User: What surface does this minibinder cover on its target, ZBED5?
Target sequence: MSKAKKRIYNDSYLEYGFSYITKDNLQLPQCVICFKTLSNDSLKPFQLKQHLQKTHPTLADKGREFFESKERQAKRCRLDASGHMHAQNHAIVEASYVASFRIAQSKKPHTIGETLIKPCMLDCASIVLGKPAEQKLRDISLSNNTVKRPY
Starting binder sequence: MSKKEAIKKFVKEMQRIFEEALKEIEEAKKNAKDEDEKREKLSQILRKAVYRMINAMEELLDYLN

Predicted starting complex, target first:
Amino acid sequence: MSKAKKRIYNDSYLEYGFSYITKDNLQLPQCVICFKTLSNDSLKPFQLKQHLQKTHPTLADKGREFFESKERQAKRCRLDASGHMHAQNHAIVEASYVASFRIAQSKKPHTIGETLIKPCMLDCASIVLGKPAEQKLRDISLSNNTVKRPY
Amino acid sequence: MSKKEAIKKFVKEMQRIFEEALKEIEEAKKNAKDEDEKREKLSQILRKAVYRMINAMEELLDYLN
Repeated sequence: MSKAKKRIYNDSYLEYGFSYITKDNLQLPQCVICFKTLSNDSLKPFQLKQHLQKTHPTLADKGREFFESKERQAKRCRLDASGHMHAQNHAIVEASYVASFRIAQSKKPHTIGETLIKPCMLDCASIVLGKPAEQKLRDISLSNNTVKRPY
Repeated sequence: MSKKEAIKKFVKEMQRIFEEALKEIEEAKKNAKDEDEKREKLSQILRKAVYRMINAMEELLDYLN
């Protein structure tokens, strides 16, 4: 059986919003915005651009500098980051503790969208984006009584 | 894309973020060898989820202007 060709990450792929992770000696493209990880075979411009255009259409016209900034933010969210934290990272850490508290209180309700997701969303918006952003988001309904539960 | 479509996409993404986070949390609870490892894994899972939620909210707010 012949070996499959390994694709190699190129720094220019940041223009499509992708960094990479390594798993089993393969580089896998990972979106810096949503953390979606694609296969090594998808590590090529067409597939990366397709994800950006379909999944993040409001960001499709952003330049490489935007995604470099997002990559730095994404790296600061990793557990093994240095002890030095950017101010935005401190807000994300605070929001994560509040979300942890809400998740610990949840008992897997059938209405998870309004009883867990929406409160967590609004807390994160208030802490990280500010009260005006939270208020704009309050009117969005997350209810769907037929939505499948995570567990 | 219309506002209605943007909101539906946002709702789906929020649900996906939570479904994935809750699954990762359950896996971490099962696989962590001690309380310190569990706590660190849960912290990373939640930081990632929060980052993704913030990005999704920013994208939606760009649509809503």

Model: It covers a largely nonpolar surface formed by several target helices and nearby loops. The binder's first helix lies against target Ile103, Ile117 and Met121, while its second runs past Phe35, Cys77, Cys124 and Leu137. All structures and binding outcomes here are model predictions, and experiments might show something different.

User: What does the binder substitution p.Arg52Ala do in the first trial?

Model: Predicted binding is weaker. Arg52, in the second helix, rests against target Phe35 and hydrogen-bonds to the backbone of Cys34. Alanine keeps neither contact, and the binder shifts, also losing the contact of its Lys48 with target Phe35 and hydrogen bonds from its Lys9 and Tyr51. A long side chain probably helps seat the helix against this loop. The starting sequence remains the working design.

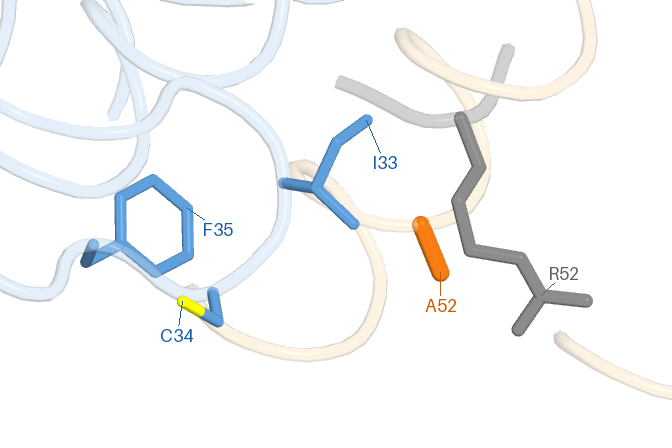
The binder's p.Arg52Ala beside target Ile33, Cys34 and Phe35, with the old side chain gray, the new one orange and target residues blue. Dashes in these pictures mark polar contacts in a single prediction; the text counts only contacts that most of the models share.

User: What about p.Lys23Asp, p.Glu40Asp and p.Tyr63Gln together?

Model: They leave predicted binding about the same and are not kept. Binder position 23 has no lasting target contact with either residue, and position 40 gives up only a glancing touch on target Leu79. Gln63 lies against target Thr58 as the tyrosine does, suggesting that this contact needs no aromatic ring.

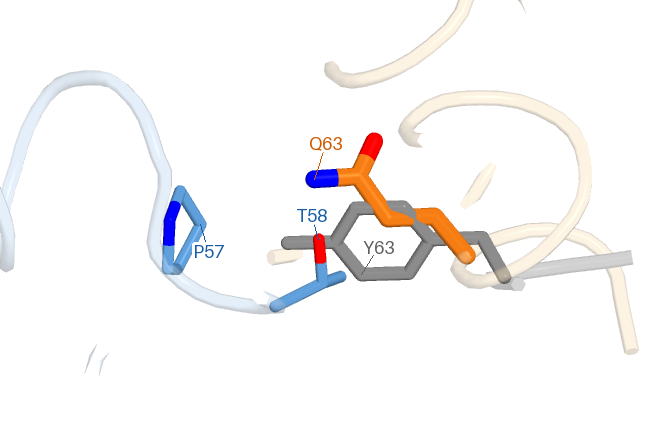
The binder's p.Tyr63Gln near target Pro57 and Thr58.

User: How does p.Tyr51Lys fare?

Model: Predicted binding is much weaker, so the substitution is dropped. Tyr51, in the second helix, nestles among target Val32, Phe35, Gln73, Ala74 and Cys77 and hydrogen-bonds to the backbones of Val32 and Lys70. With lysine, no reliable bound arrangement emerges. A likely reason is the cost of burying a positive charge in a largely nonpolar pocket.

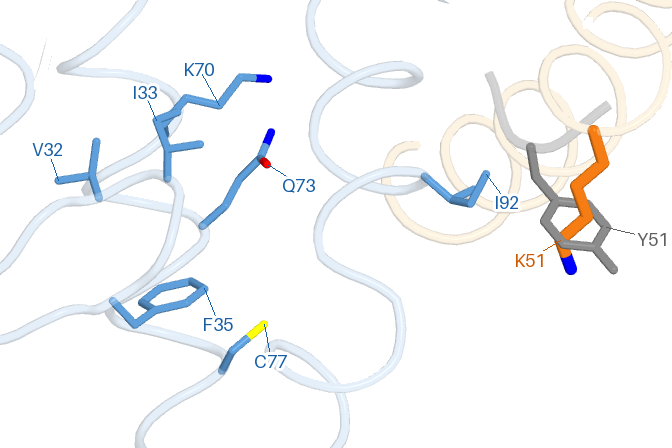
The binder's p.Tyr51Lys among target Val32, Phe35, Lys70, Gln73 and Cys77.

User: And p.Glu40Gln on its own?

Model: There is no real change in predicted binding, and the working design stays as it is. The binder's Glu40 only grazes target Leu79, and glutamine makes no persistent contact. The charge at this peripheral spot seems to matter little.

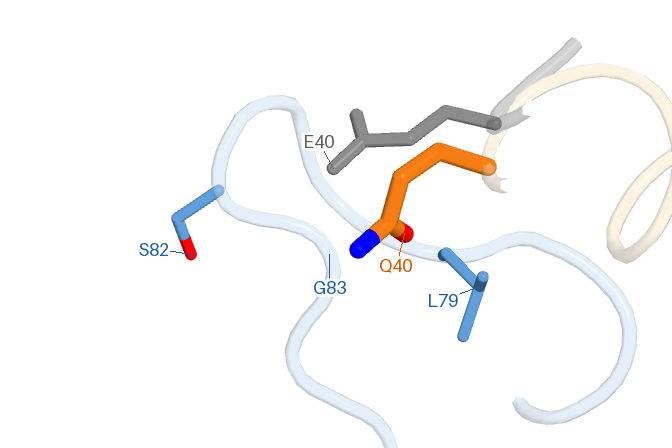
The binder's p.Glu40Gln near target Leu79, Ser82 and Gly83.

User: What happens with p.Ile7Lys?

Model: Predicted binding is stronger, and this becomes the working design. Ile7, early in the first helix, just brushes target Ile140, whereas Lys7 has no regular target contact. Lysine generally suits an exposed helical position, but the contacts do not explain the gain.

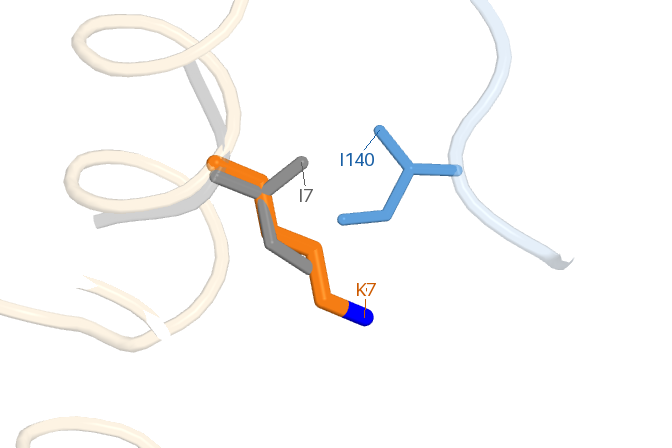
The binder's p.Ile7Lys near target Ile140.

User: How do p.Val50Ser, p.Met57Ala and p.Glu59Leu do as a set?

Model: They make predicted binding far weaker and are discarded. All lie in the second helix. Val50 fits among target Ile92, Ala95, Ser96 and Cys124; Met57 covers target Met121, Cys124, Ala125 and Leu137; and Glu59 hydrogen-bonds to target His56. The variant cannot be placed on the target with confidence. Serine and alanine offer less nonpolar surface, and leucine cannot form that hydrogen bond, so any of them could contribute.

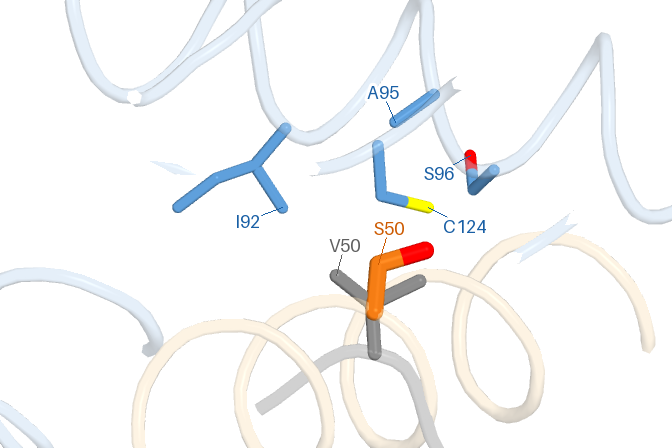
The binder's p.Val50Ser among target Ile92, Ala95, Ser96 and Cys124.

User: What comes of p.Glu40Gln with p.Gln44Glu and p.Glu58Lys?

Model: The result is weaker predicted binding, and none is retained. Binder positions 40 and 44 make no stable contact in either the working design or the variant. Glu58, however, forms a salt bridge with target Lys70. Lys58 still lies against target Leu129 but puts a positive charge beside Lys70. Repulsion is the likeliest explanation, although this trial does not isolate it.

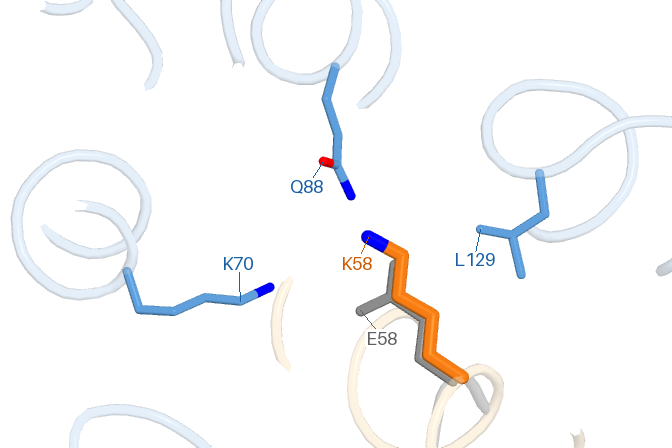
The binder's p.Glu58Lys near target Lys70, Gln88 and Leu129.

User: What about p.Val11Thr, p.Phe18Leu and p.Leu22Lys in the first helix?

Model: Predicted binding weakens, so they are set aside. Val11 contacts target Leu142, while threonine only skims target Ile117. Leu18 keeps the phenylalanine's contacts with target Leu116 and Ile117 but trades Cys120 for Ile103. Lys22 scarcely reaches target Ile103, on which the leucine rests. Together they probably fit this greasy strip less well, though the blame cannot be divided.

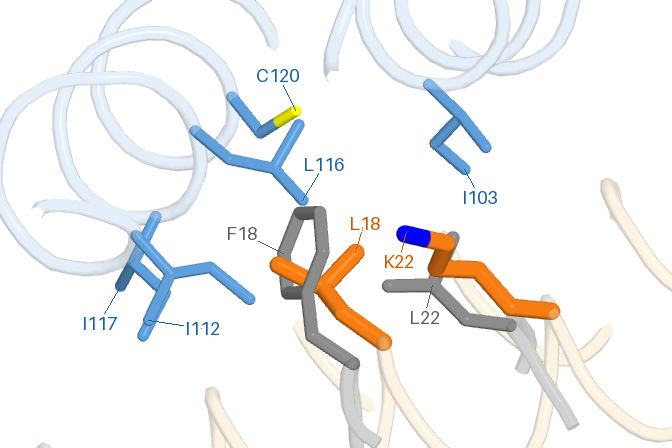
The binder's p.Phe18Leu and p.Leu22Lys near target Ile103, Leu116, Ile117 and Cys120.

User: And p.Leu22Val alone?

Model: Binding is predicted to be weaker, and Leu22 stays. Valine is nonpolar but shorter, and it loses the contact with target Ile103. Elsewhere, binder Tyr51 loses touch with target Ile33, while binder Asn65 gains a hydrogen bond to target Lys136. Position 22 appears to need reach as well as nonpolar character.

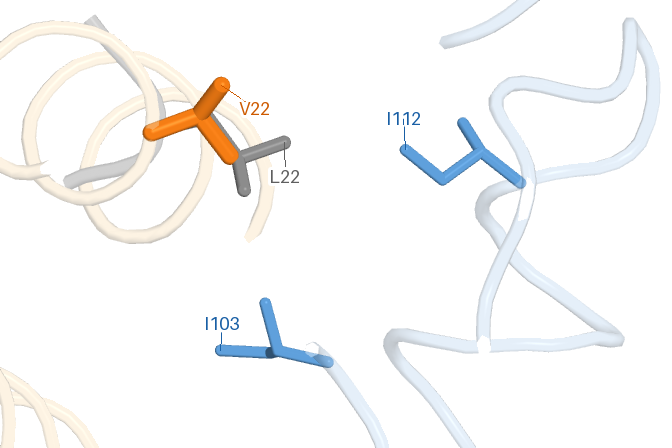
The binder's p.Leu22Val near target Ile103 and Ile112.

User: What is the effect of p.Lys9Met, p.Gln15Tyr and p.Arg52Lys?

Model: Predicted binding holds roughly level, and the set is not adopted. Met9 loses the lysine's hydrogen bond to the backbone of target Thr55. Lys52 stays against target Cys34 and Phe35, without the arginine's hydrogen bond. Where Gln15 merely grazes target Ile117, Tyr15 lies against target Gly113, Ile117, Leu142 and Val147 and hydrogen-bonds to the backbones of Gly113 and Leu142. Gains and losses may cancel.

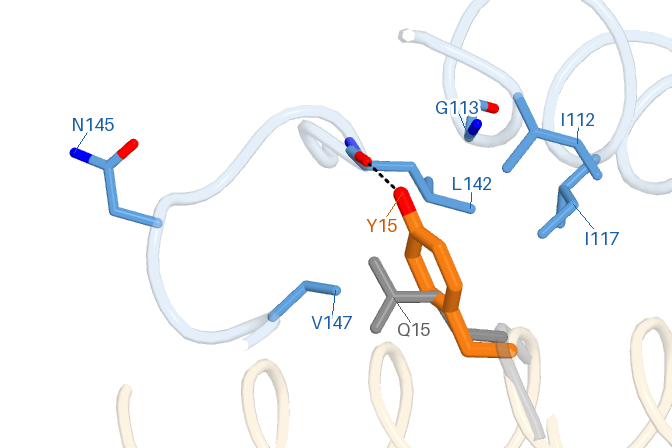
The binder's p.Gln15Tyr among target Gly113, Ile117, Leu142 and Val147.

User: How does a trial of p.Phe10Leu, p.Tyr51Arg and p.Leu61Phe turn out?

Model: Predicted binding is far weaker, and the working design stands. Besides Tyr51 in its pocket, the set replaces Phe10, which touches target Met121 and Ile140, and Leu61, which touches target Ala133, Lys136 and Leu137. No trustworthy complex is predicted. Arginine at 51 echoes the earlier lysine, making buried charge a suspect, but the size changes at 10 and 61 could also matter.

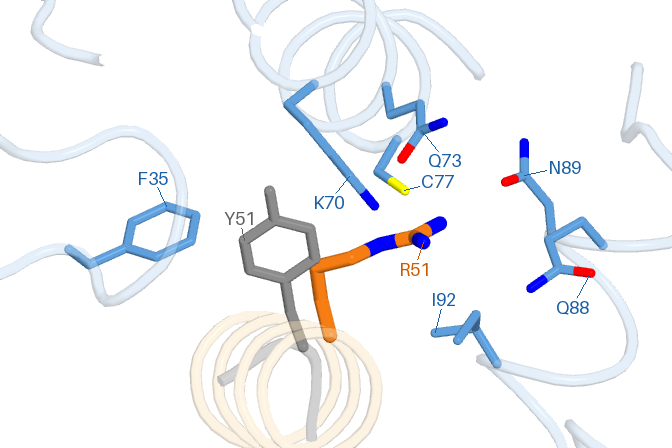
The binder's p.Tyr51Arg among target Phe35, Lys70, Gln73, Cys77 and Ile92.

User: What about p.Leu46Asn, p.Val50Trp and p.Glu59Asn?

Model: Much weaker binding is predicted, so they are left behind. In the working design, Leu46 leans on target Ser100, Val50 sits beside target Ala95 and Cys124, and Glu59 meets target His56 and Leu59. The variant's placement is too uncertain to read new contacts. Tryptophan may be too large for the valine's niche, but both trials altering position 50 also replace Glu59, so neither position can be singled out.

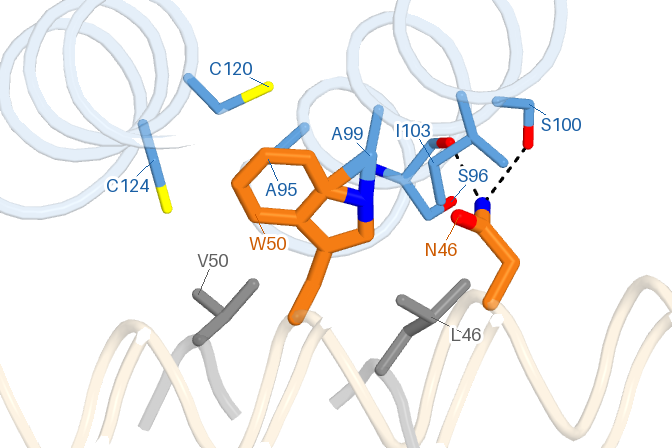
The binder's p.Val50Trp and p.Leu46Asn near target Ala95, Ser96, Ser100 and Cys124.

User: What do p.Lys48Met, p.Ala49Met and p.Tyr51Leu do together?

Model: Predicted binding is stronger, and all three join Lys7 in the working design. Met48 keeps the lysine's contact with target Phe35 and extends to Cys77 and Arg78. Met49 lightly brushes target Ala99, where alanine has no steady partner. Leu51 gives up the tyrosine's hydrogen bonds and its contacts with target Val32 and Ile33, but still sits among Phe35, Gln73, Ala74 and Cys77.

Nearby, binder Arg47 gains a hydrogen bond to the backbone of target Cys77, binder Met53 meets target Met121, and binder Arg52 loses its hydrogen bond to target Cys34. Better nonpolar packing may explain the gain, though no single substitution can claim it. In this setting, the pocket evidently accepts an uncharged side chain without a ring or hydroxyl.

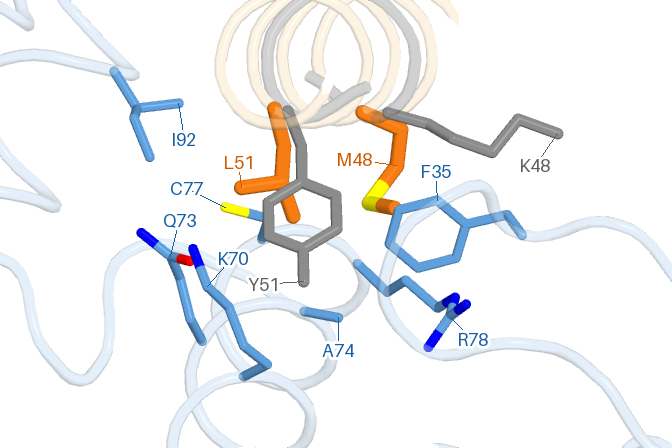
The binder's p.Tyr51Leu and p.Lys48Met near target Phe35, Gln73, Ala74, Cys77 and Arg78.

User: What about p.Arg52Lys by itself?

Model: Predicted binding is essentially unchanged, and Arg52 remains. Both side chains lie against target Phe35. Taken with the alanine trial, this suggests that the long carbon stem matters more than arginine's particular charged tip.

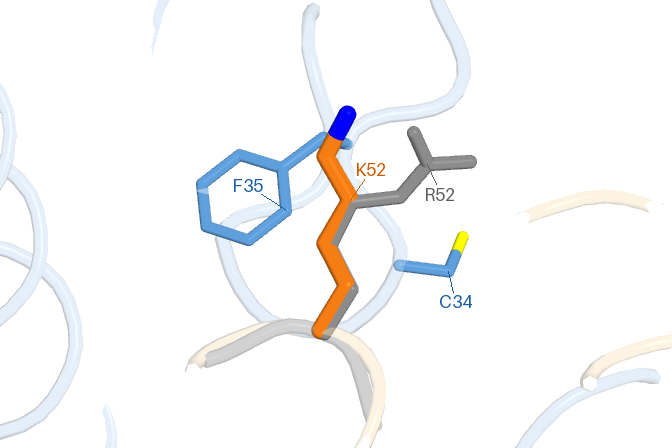
The binder's p.Arg52Lys beside target Cys34 and Phe35.

User: How does p.Glu26Met fare?

Model: It makes little difference to predicted binding and is not carried forward. Neither side chain at this first-helix position keeps contact with the target, so the added nonpolar surface apparently finds no partner.

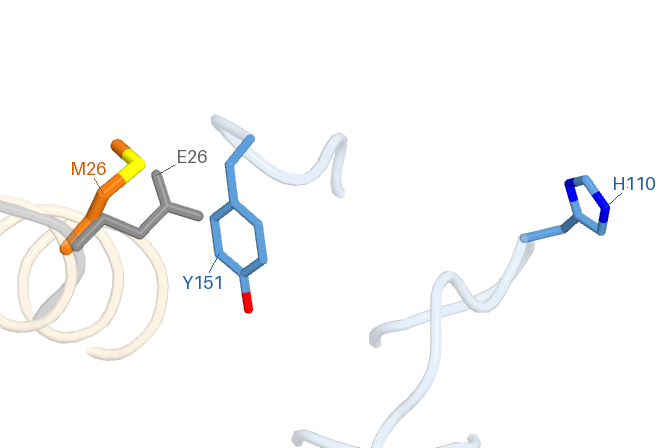
The binder's p.Glu26Met with target His110 and Tyr151.

User: And p.Leu22Phe, p.Lys41Arg and p.Asp62Glu?

Model: Predicted binding stays about level, so the working design is unaltered. Phe22 keeps the contact with target Ile103 and adds Leu116. Position 41 has no regular target partner with either residue, while Glu62, longer than the aspartate, reaches target Thr58. A larger nonpolar residue seems tolerated at 22, but the added contacts bring no evident benefit.

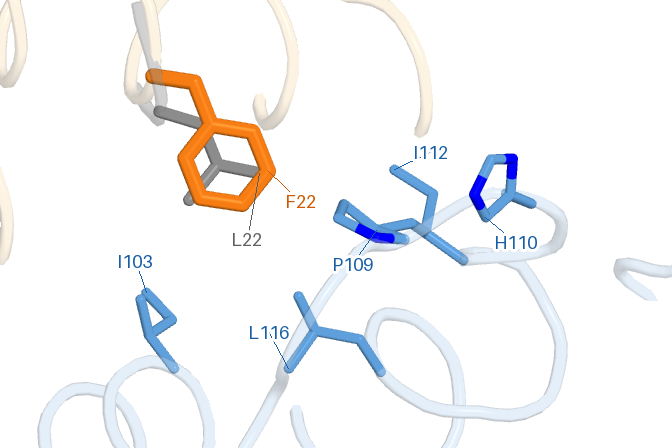
The binder's p.Leu22Phe near target Ile103, Ile112 and Leu116.

User: What happens with p.Ile25Phe, p.Met48Tyr and p.Met49Ala?

Model: Predicted binding becomes far weaker, and they are rejected. Phe25 settles on target Ile103, which the isoleucine only grazes, while binder Leu22 loses that contact. Tyr48 keeps target Phe35 and hydrogen-bonds to Arg78 but loses the methionine's packing against Cys77 and Arg78. Ala49 gives up the light touch on target Ala99, and binder Met53 parts from target Met121. Binder Arg52 regains its hydrogen bond to target Cys34. The lost nonpolar contacts may outweigh the new bonds, but no substitution is isolated.

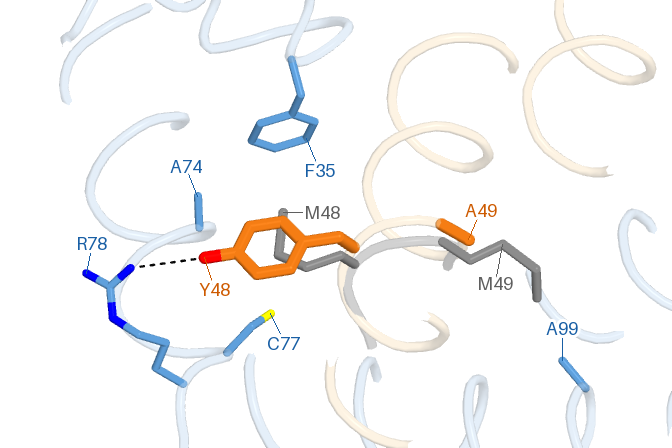
The binder's p.Met48Tyr and p.Met49Ala near target Phe35, Cys77, Arg78 and Ala99.

User: Which design is best overall?

Model: The one carrying p.Ile7Lys, p.Lys48Met, p.Ala49Met and p.Tyr51Leu. Its predicted binding is far stronger than the starting design's, and its interface is modelled with confidence.
Final binder sequence: MSKKEAKKKFVKEMQRIFEEALKEIEEAKKNAKDEDEKREKLSQILRMMVLRMINAMEELLDYLN

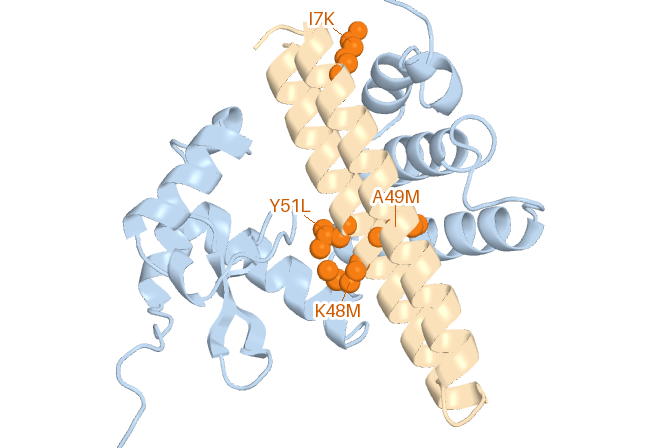
The whole final complex, with the target pale blue, the binder pale orange and side chains that differ from the start shown as orange spheres.

User: So what does this target want from a binder?

Model: The predictions favor a broad nonpolar face on both helices. On the first, binder Phe10, Val11, Met14 and Phe18 cover the strip around target Ile117, Met121 and Leu142, and position 22 needs a nonpolar side chain long enough to reach target Ile103. On the second, binder Met48 and Leu51 fit beside target Phe35 and Cys77, while Val50, Met53, Ile54, Met57 and Leu61 cover the region around target Cys124 and Leu137. Position 52 prefers a long side chain such as arginine or lysine, and position 7, off the interface, favors lysine over isoleucine.

The favored design also keeps polar partners: binder Asn55 and Glu58 for target Lys70, and binder Glu59 for target His56. The predictions argue against a positive charge at 51 and against shortening 22 to valine or 52 to alanine. More tentatively, since the evidence comes from combined substitutions, they disfavor lysine at 58, a polar or very bulky residue at 50, and the loss of the methionines at 48, 49 and 57.